The target is the FDX-ACB domain of the phenylalanine--tRNA ligase beta subunit from Aliivibrio fischeri.

Target sequence: SKFPANRRDIAIVADEAIASGDIVAECLASGGELLTSAKLFDVYRGQGVEEGKKSLAIALTLQSVERTLEEADITSAVDAIVAAIGEKFSATLR

Starting minibinder: QEELLKGFKSIEEFERAFAVVYDYLGGNRELAIRFMYVFYEKVRRGEVEYPEEMFDVLREFAAQQ

Folding the sequences together gives this model.
């Protein structure tokens, strides 16, 4: 695409037992046509993360083939993703 | 595992990559190790680039399991 790609990193707290691959798959399923990539790049279990949970760093890339995205487009897509993984996995944005 | 380390700049980089792969695959250590060998072999053969293509290969690998 000739239009800019937009990267947004999110940190998601989820139960240790949940495969992060399942969370990434849900991001891709719920991100709509603008989401071109969802990639896990870190797993953190240190200070500030509740026992039995883990923090997942996911890089979301959003891009349109038709136009430059506005901040509202990006925010809406990210909110939809966060809502979907929250509903399916009880995962929360950190 | 010593051969896998040759594909990374440091032990710390290897451990970080492995942790991501391990968790992505649901905590299956044997499967994660197998992925690391498959991916490293592809990098060695020039078929894919590390780190840029590791996640794409991981998604494909996981889908075949």
């Amino acid at each position: 695409s000739k239009f800019p790609a937009n990267r947004r990193d999110i940190a998601i707290v989820a139960d240790e037992a949940i495969a992060s691959g399942d969370i990434v798959a849900e991001c891709l399923a719920s991100g709509g046509e603008l989401l071109t990539s969802a990639k896990l790049f870190d797993v953190y279990r240190g200070q500030g993360v509740e026992e039995g949970k883990k923090s997942l760093a996911i890089a979301l890339t959003l891009q349109s083939v038709e136009r430059t995205l506005e901040e509202a487009d990006i925010t809406s897509a990210v909110d939809a993703i966060v809502a979907a993984i929250g509903e399916k996995f009880s995962a929360t944005l950190r | 595992q010593e051969e896998l380390l040759k594909g990374f700049k440091s032990i710390e980089e290897f451990e970080r990559a492995f942790a991501v792969v391990y968790d992505y695959l649901g905590g299956n250590r044997e499967l994660a190790i197998r992925f690391m060998y498959v991916f490293y072999e592809k990098v060695r053969r020039g078929e894919v680039e590390y780190p840029e293509e590791m996640f794409d290969v991981l998604r494909e690998f996981a889908a075949q399991q």

All structures and binding changes here are computed predictions, not laboratory observations.

## A19R + F55Q

Binder A19, in helix 2, grazes target V43, while binder F55, in helix 4, rests against target V24, K39 and L40. What if they become arginine and glutamine?

Result: The pair is predicted to destabilize the complex severely, leaving no reliable binding arrangement. The bulky arginine might crowd the target, but neither mutation can be blamed separately.

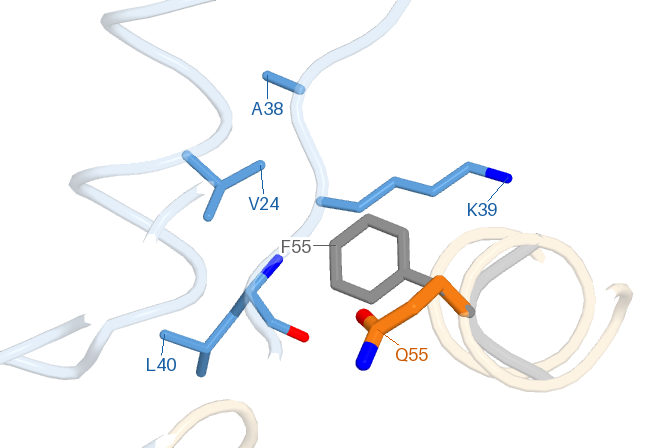
F55Q overlaid on the starting pose near target V24, K39 and L40, with the old side chain gray, the new one orange and target residues blue. Dashes in these pictures mark polar contacts in a single prediction; only those that persist from model to model count as bonds in the text.

## D23N + F55Y

Binder D23, in helix 2, forms salt bridges with target R45 and K54, hydrogen-bonds to S20 and touches V43, with negatively charged E16 nearby. What does neutral asparagine do here, alongside a hydroxyl added to binder F55?

Result: The modelled interface deteriorates sharply, and the binder's placement becomes uncertain. Lost salt bridges are a plausible cause, though the tyrosine may contribute.

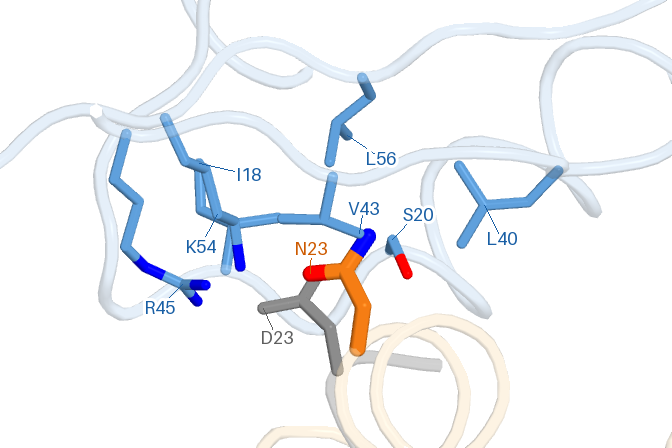
D23N overlaid on the starting pose near target S20, R45 and K54.

## Y24S

Binder Y24, in helix 2, lies against target G21 and V24 and makes backbone hydrogen bonds with S20 and G21. Can serine take its place?

Result: A large destabilization is predicted, with no dependable pose. Serine keeps a hydroxyl but probably cannot cover the target helix as the ring does.

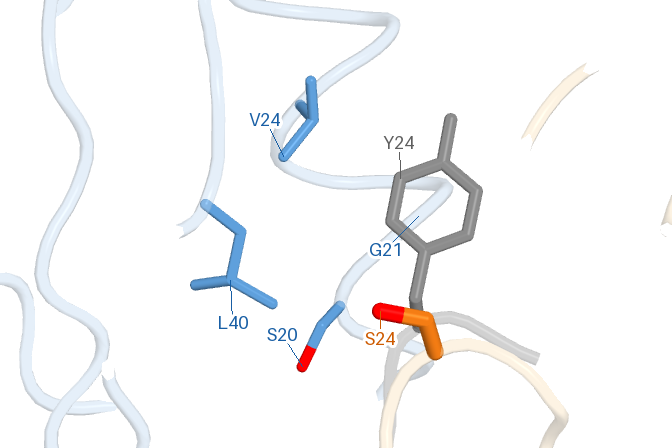
Y24S beside target S20, G21 and V24.

## V20I

Binder V20, in helix 2, sits on the target strand at L40, F41 and D42. What does isoleucine's extra carbon do?

Result: The modelled interface improves, making this variant the current lead. I20 touches target L40 and F41, though no longer D42, and may fill the space against the strand more snugly.

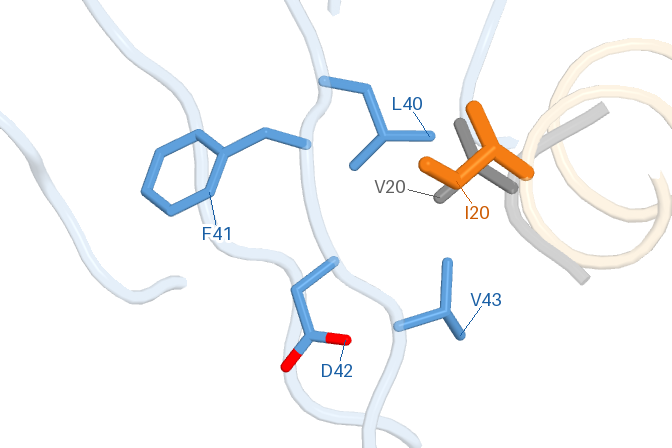
V20I beside target L40, F41 and D42.

## Y24T + F55S

The rings of binder Y24 and F55 both touch target V24. What happens with small, polar threonine and serine instead?

Result: This variant is predicted to destabilize the complex. T24 keeps its packing and backbone bond with target G21, S55 touches only target K39, and binder D23 gains packing against target S20. Uncovering target V24 and L40 may be costly, but the contacts don't explain why the setback is milder than with Y24S.

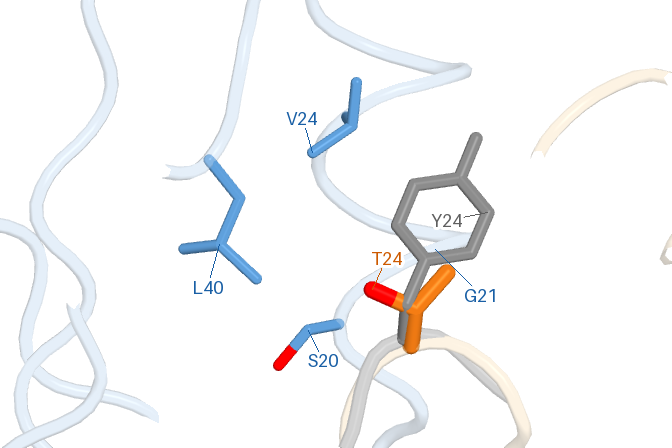
Y24T beside target S20, G21 and V24.

## D23Q + F55M

Binder D23 pairs with target R45 and K54, and binder F55 covers target V24, K39 and L40. Can flexible glutamine and methionine fill these roles?

Result: The modelled interface deteriorates greatly and has no well-defined geometry. The missing negative charge is a suspect, although methionine's share is unknown.

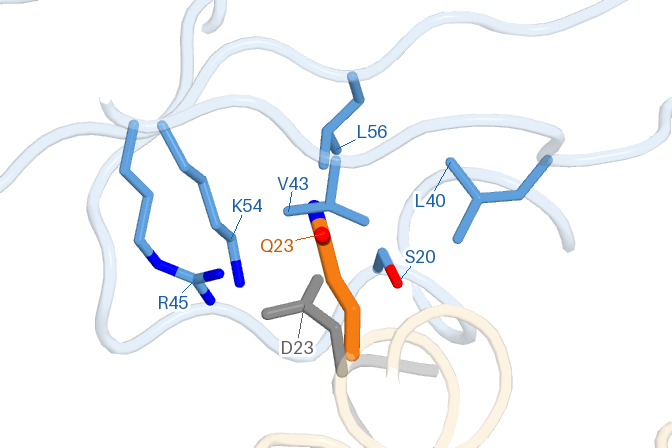
D23Q overlaid on the current lead's pose near target S20, R45 and K54.

## R59Q

Binder R59, in helix 4, leans on target L28. How does shorter, uncharged glutamine compare?

Result: Predicted stability is essentially unchanged, so the current lead keeps R59. Q59 only brushes target V24, L28 and A38, suggesting that arginine's charge and reach matter little here.

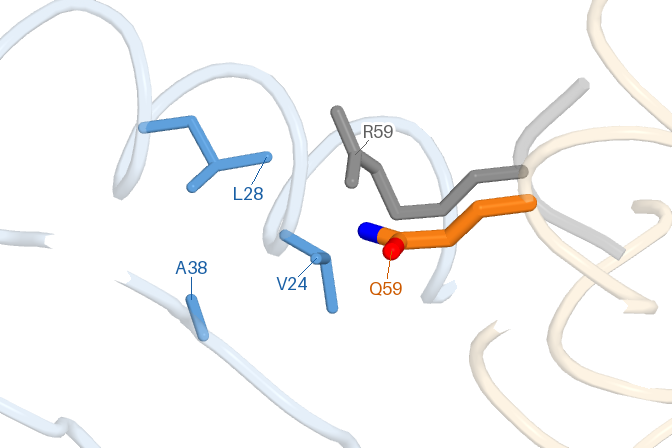
R59Q beside target V24, L28 and A38.

## F55K

Binder F55 meets target V24, K39 and L40. What if its ring gives way to a positively charged lysine?

Result: The mutation is predicted to destabilize the complex strongly, and no clear pose emerges. Lysine may be repelled by target K39, or costly to bury beside hydrophobic side chains.

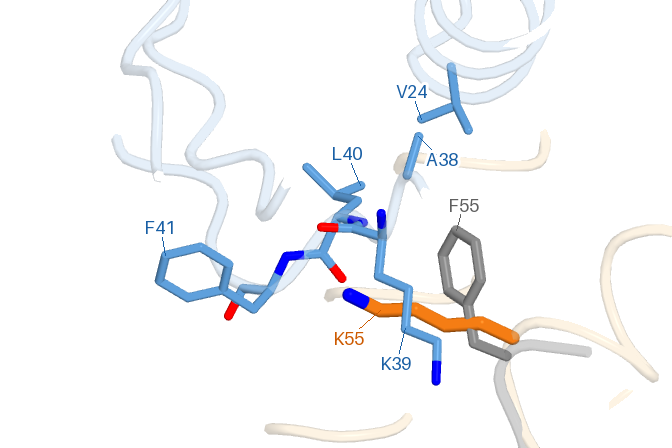
F55K overlaid on the current lead's pose near target V24, K39 and L40.

## R44K

Binder R44, in helix 3, has no persistent contact with the target. Does a swap to lysine matter?

Result: The modelled interface holds steady, and the mutation is not kept. K44 preserves the charge and also makes no lasting contact, which likely explains the tie.

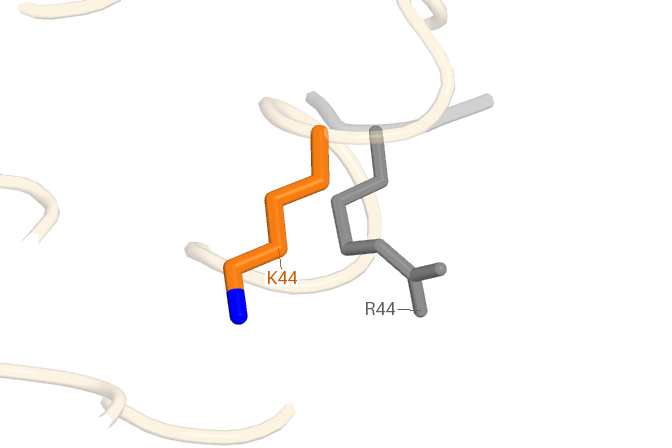
R44K, with no target residue close enough to draw.

## D23H

Binder D23 hydrogen-bonds to target S20 and pairs with R45 and K54. Can histidine, another hydrogen-bonding residue, substitute?

Result: The prediction is a major destabilization, with the binder's position unresolved. Histidine is bulkier and lacks the negative charge, so it probably suits this positive site poorly.

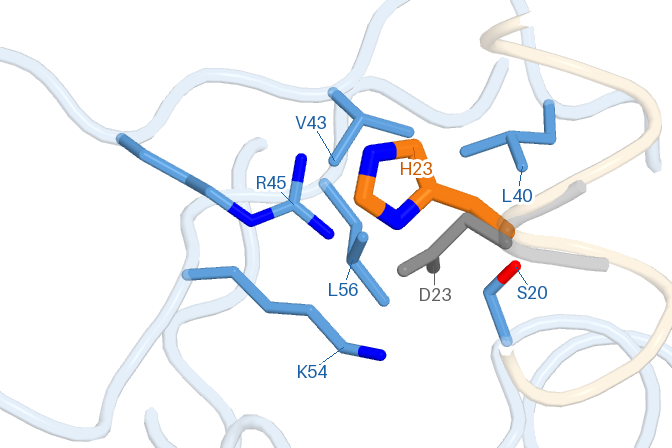
D23H overlaid on the current lead's pose near target S20, R45 and K54.

## D23I

Besides its polar contacts, binder D23 touches target V43. How does hydrophobic isoleucine fare?

Result: The modelled interface deteriorates steeply, leaving no trustworthy pose. Any hydrophobic contact on offer apparently cannot repay the loss of the salt bridges.

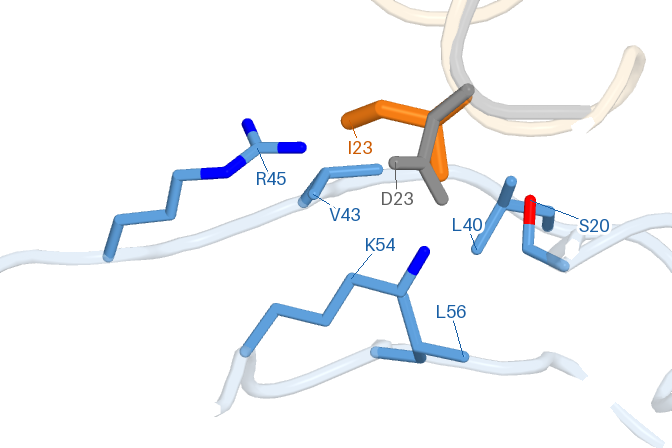
D23I overlaid on the current lead's pose near target V43, R45 and K54.

## D23E

Binder D23 reaches target R45 and K54 with a short acidic side chain. What if glutamate extends it by one carbon?

Result: This is predicted to destabilize the complex greatly, and the binder cannot be placed reliably. Charge alone seems insufficient: the longer chain may misalign the salt bridges or approach target E16 too closely.

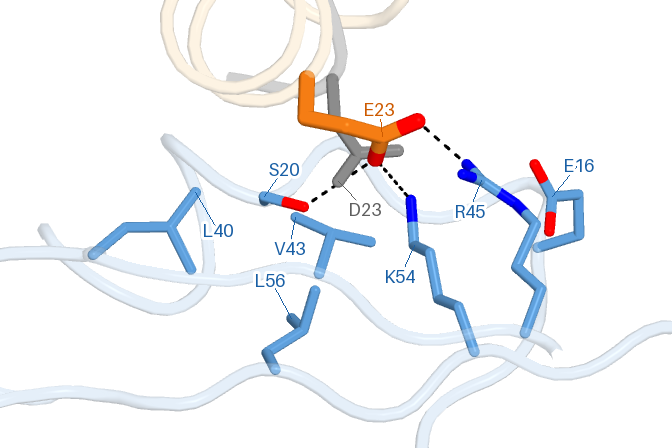
D23E beside target E16, S20, R45 and K54.

## D23M + Y24N

Binder D23 and Y24 together grip target S20 and G21 through backbone hydrogen bonds. Can methionine and asparagine do the same job?

Result: The modelled interface deteriorates drastically, with no settled arrangement. Both the charge and the ring are gone, and either loss could be responsible.

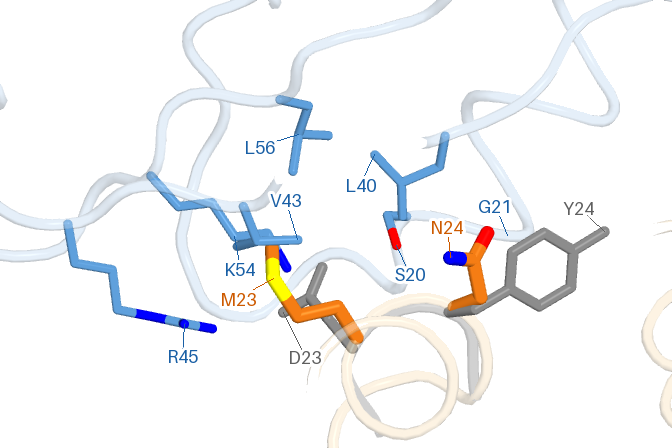
D23M + Y24N overlaid on the current lead's pose near target S20, G21, R45 and K54.

## Y24L

Binder Y24 lays its ring against target G21 and V24. Will a nonaromatic hydrophobic residue serve?

Result: Leucine is predicted to destabilize the complex severely and yields no convincing pose. Glycine leaves the target backbone exposed, and a flat ring probably fits there better than a branched chain.

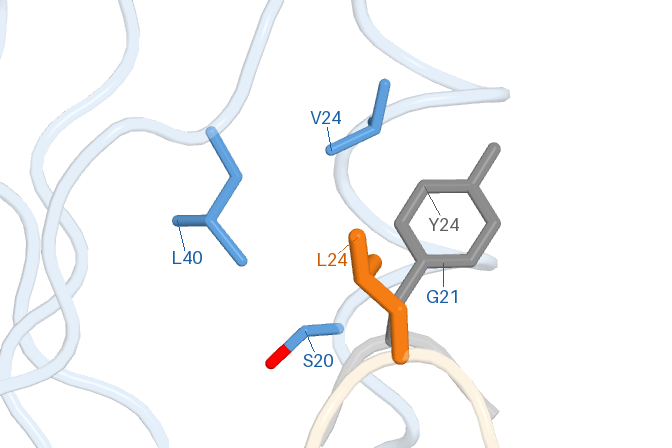
Y24L beside target G21, V24 and L40.

## D23Q

Binder D23 bridges to target R45 and K54. What does glutamine do when binder F55 is left intact?

Result: The modelled interface deteriorates heavily, and the pose is uncertain. D23Q is therefore damaging without F55M, probably because it both lengthens the side chain and removes its charge.

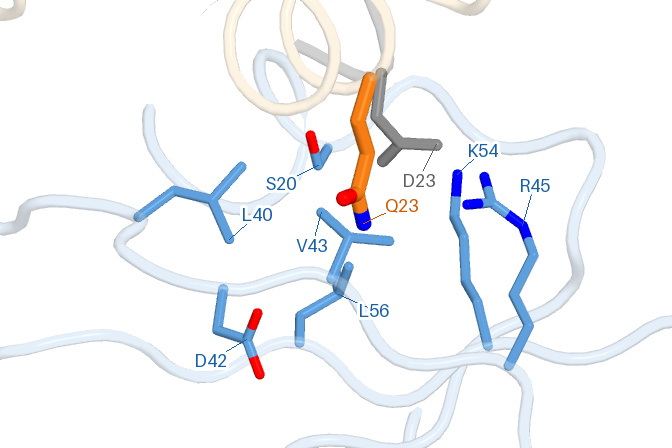
D23Q overlaid on the current lead's pose near target S20, V43, R45 and K54.

## F55H

Binder F55 touches target V24, K39 and L40, but its ring has no polar group. What changes with histidine's smaller, nitrogen-containing ring?

Result: The mutation is predicted to stabilize the complex greatly and joins V20I in the current lead. H55 gives up target V24, stays against K39 and L40, and hydrogen-bonds to the L40 backbone. Satisfying that backbone group likely outweighs the lost packing.

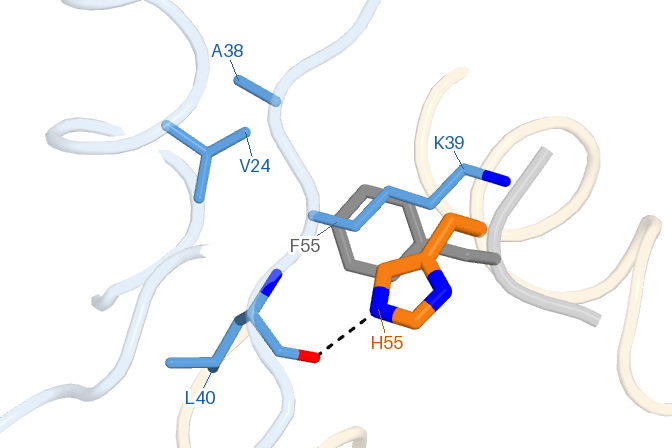
F55H beside target V24, K39 and L40.

## I11P + H55N

Binder I11, in helix 2, makes no sustained target contact, while binder H55 bonds to the backbone of target L40. What follows from proline and asparagine at these positions?

Result: The modelled interface improves, and both mutations are kept. N55 preserves histidine's contacts, and P11 still has no lasting ones. Binder I20 regains target D42, and binder Y24 reaches target L40. The smaller asparagine or the rigid proline might let helix 2 settle closer, but their effects cannot be separated.

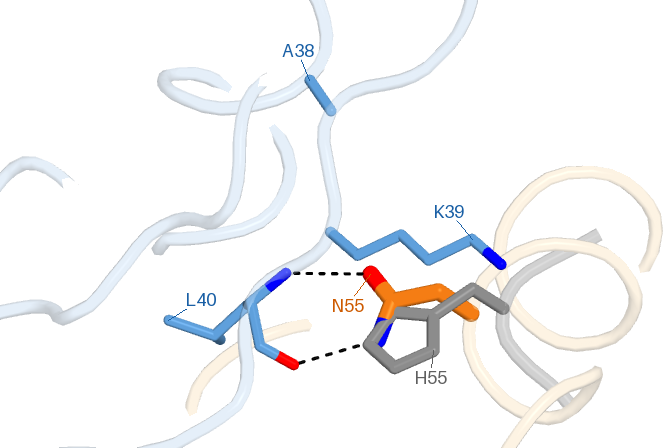
H55N beside target A38, K39 and L40.

## What this target wants

The best design overall carries I11P + V20I + F55N and is predicted, with a confidently placed interface, to form a far more stable complex than the start.

Final sequence: QEELLKGFKSPEEFERAFAIVYDYLGGNRELAIRFMYVFYEKVRRGEVEYPEEMNDVLREFAAQQ

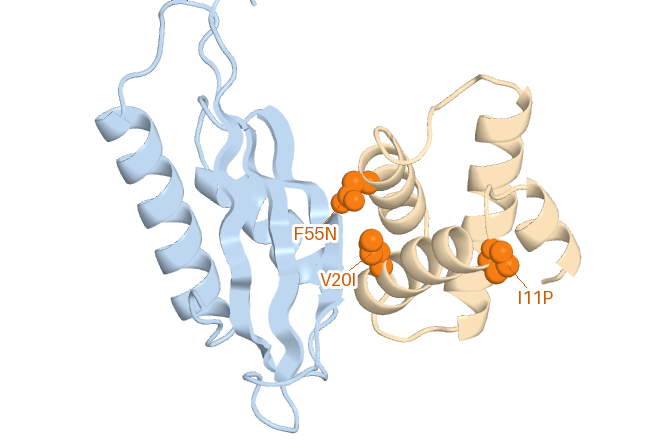
The final complex, with the target pale blue, the binder pale orange and the side chains changed by I11P + V20I + F55N as orange spheres.

The predictions favor a binder anchored by helix 2. Position 23 needs aspartate to meet target S20, R45 and K54, and every replacement tried fares much worse, even glutamate. Position 24 prefers tyrosine against target G21 and V24, so small polar residues and leucine are best avoided there. At position 20, isoleucine beats valine against target L40 and F41.

On binder helix 4, the predictions favor a compact side chain at position 55 that can hydrogen-bond to the backbone of target L40, as histidine and asparagine do. Lysine is disfavored there, while glutamine, tyrosine, serine and methionine appear only in paired mutations and cannot be judged alone. Binder positions 44 and 59 seem indifferent to the swaps tried.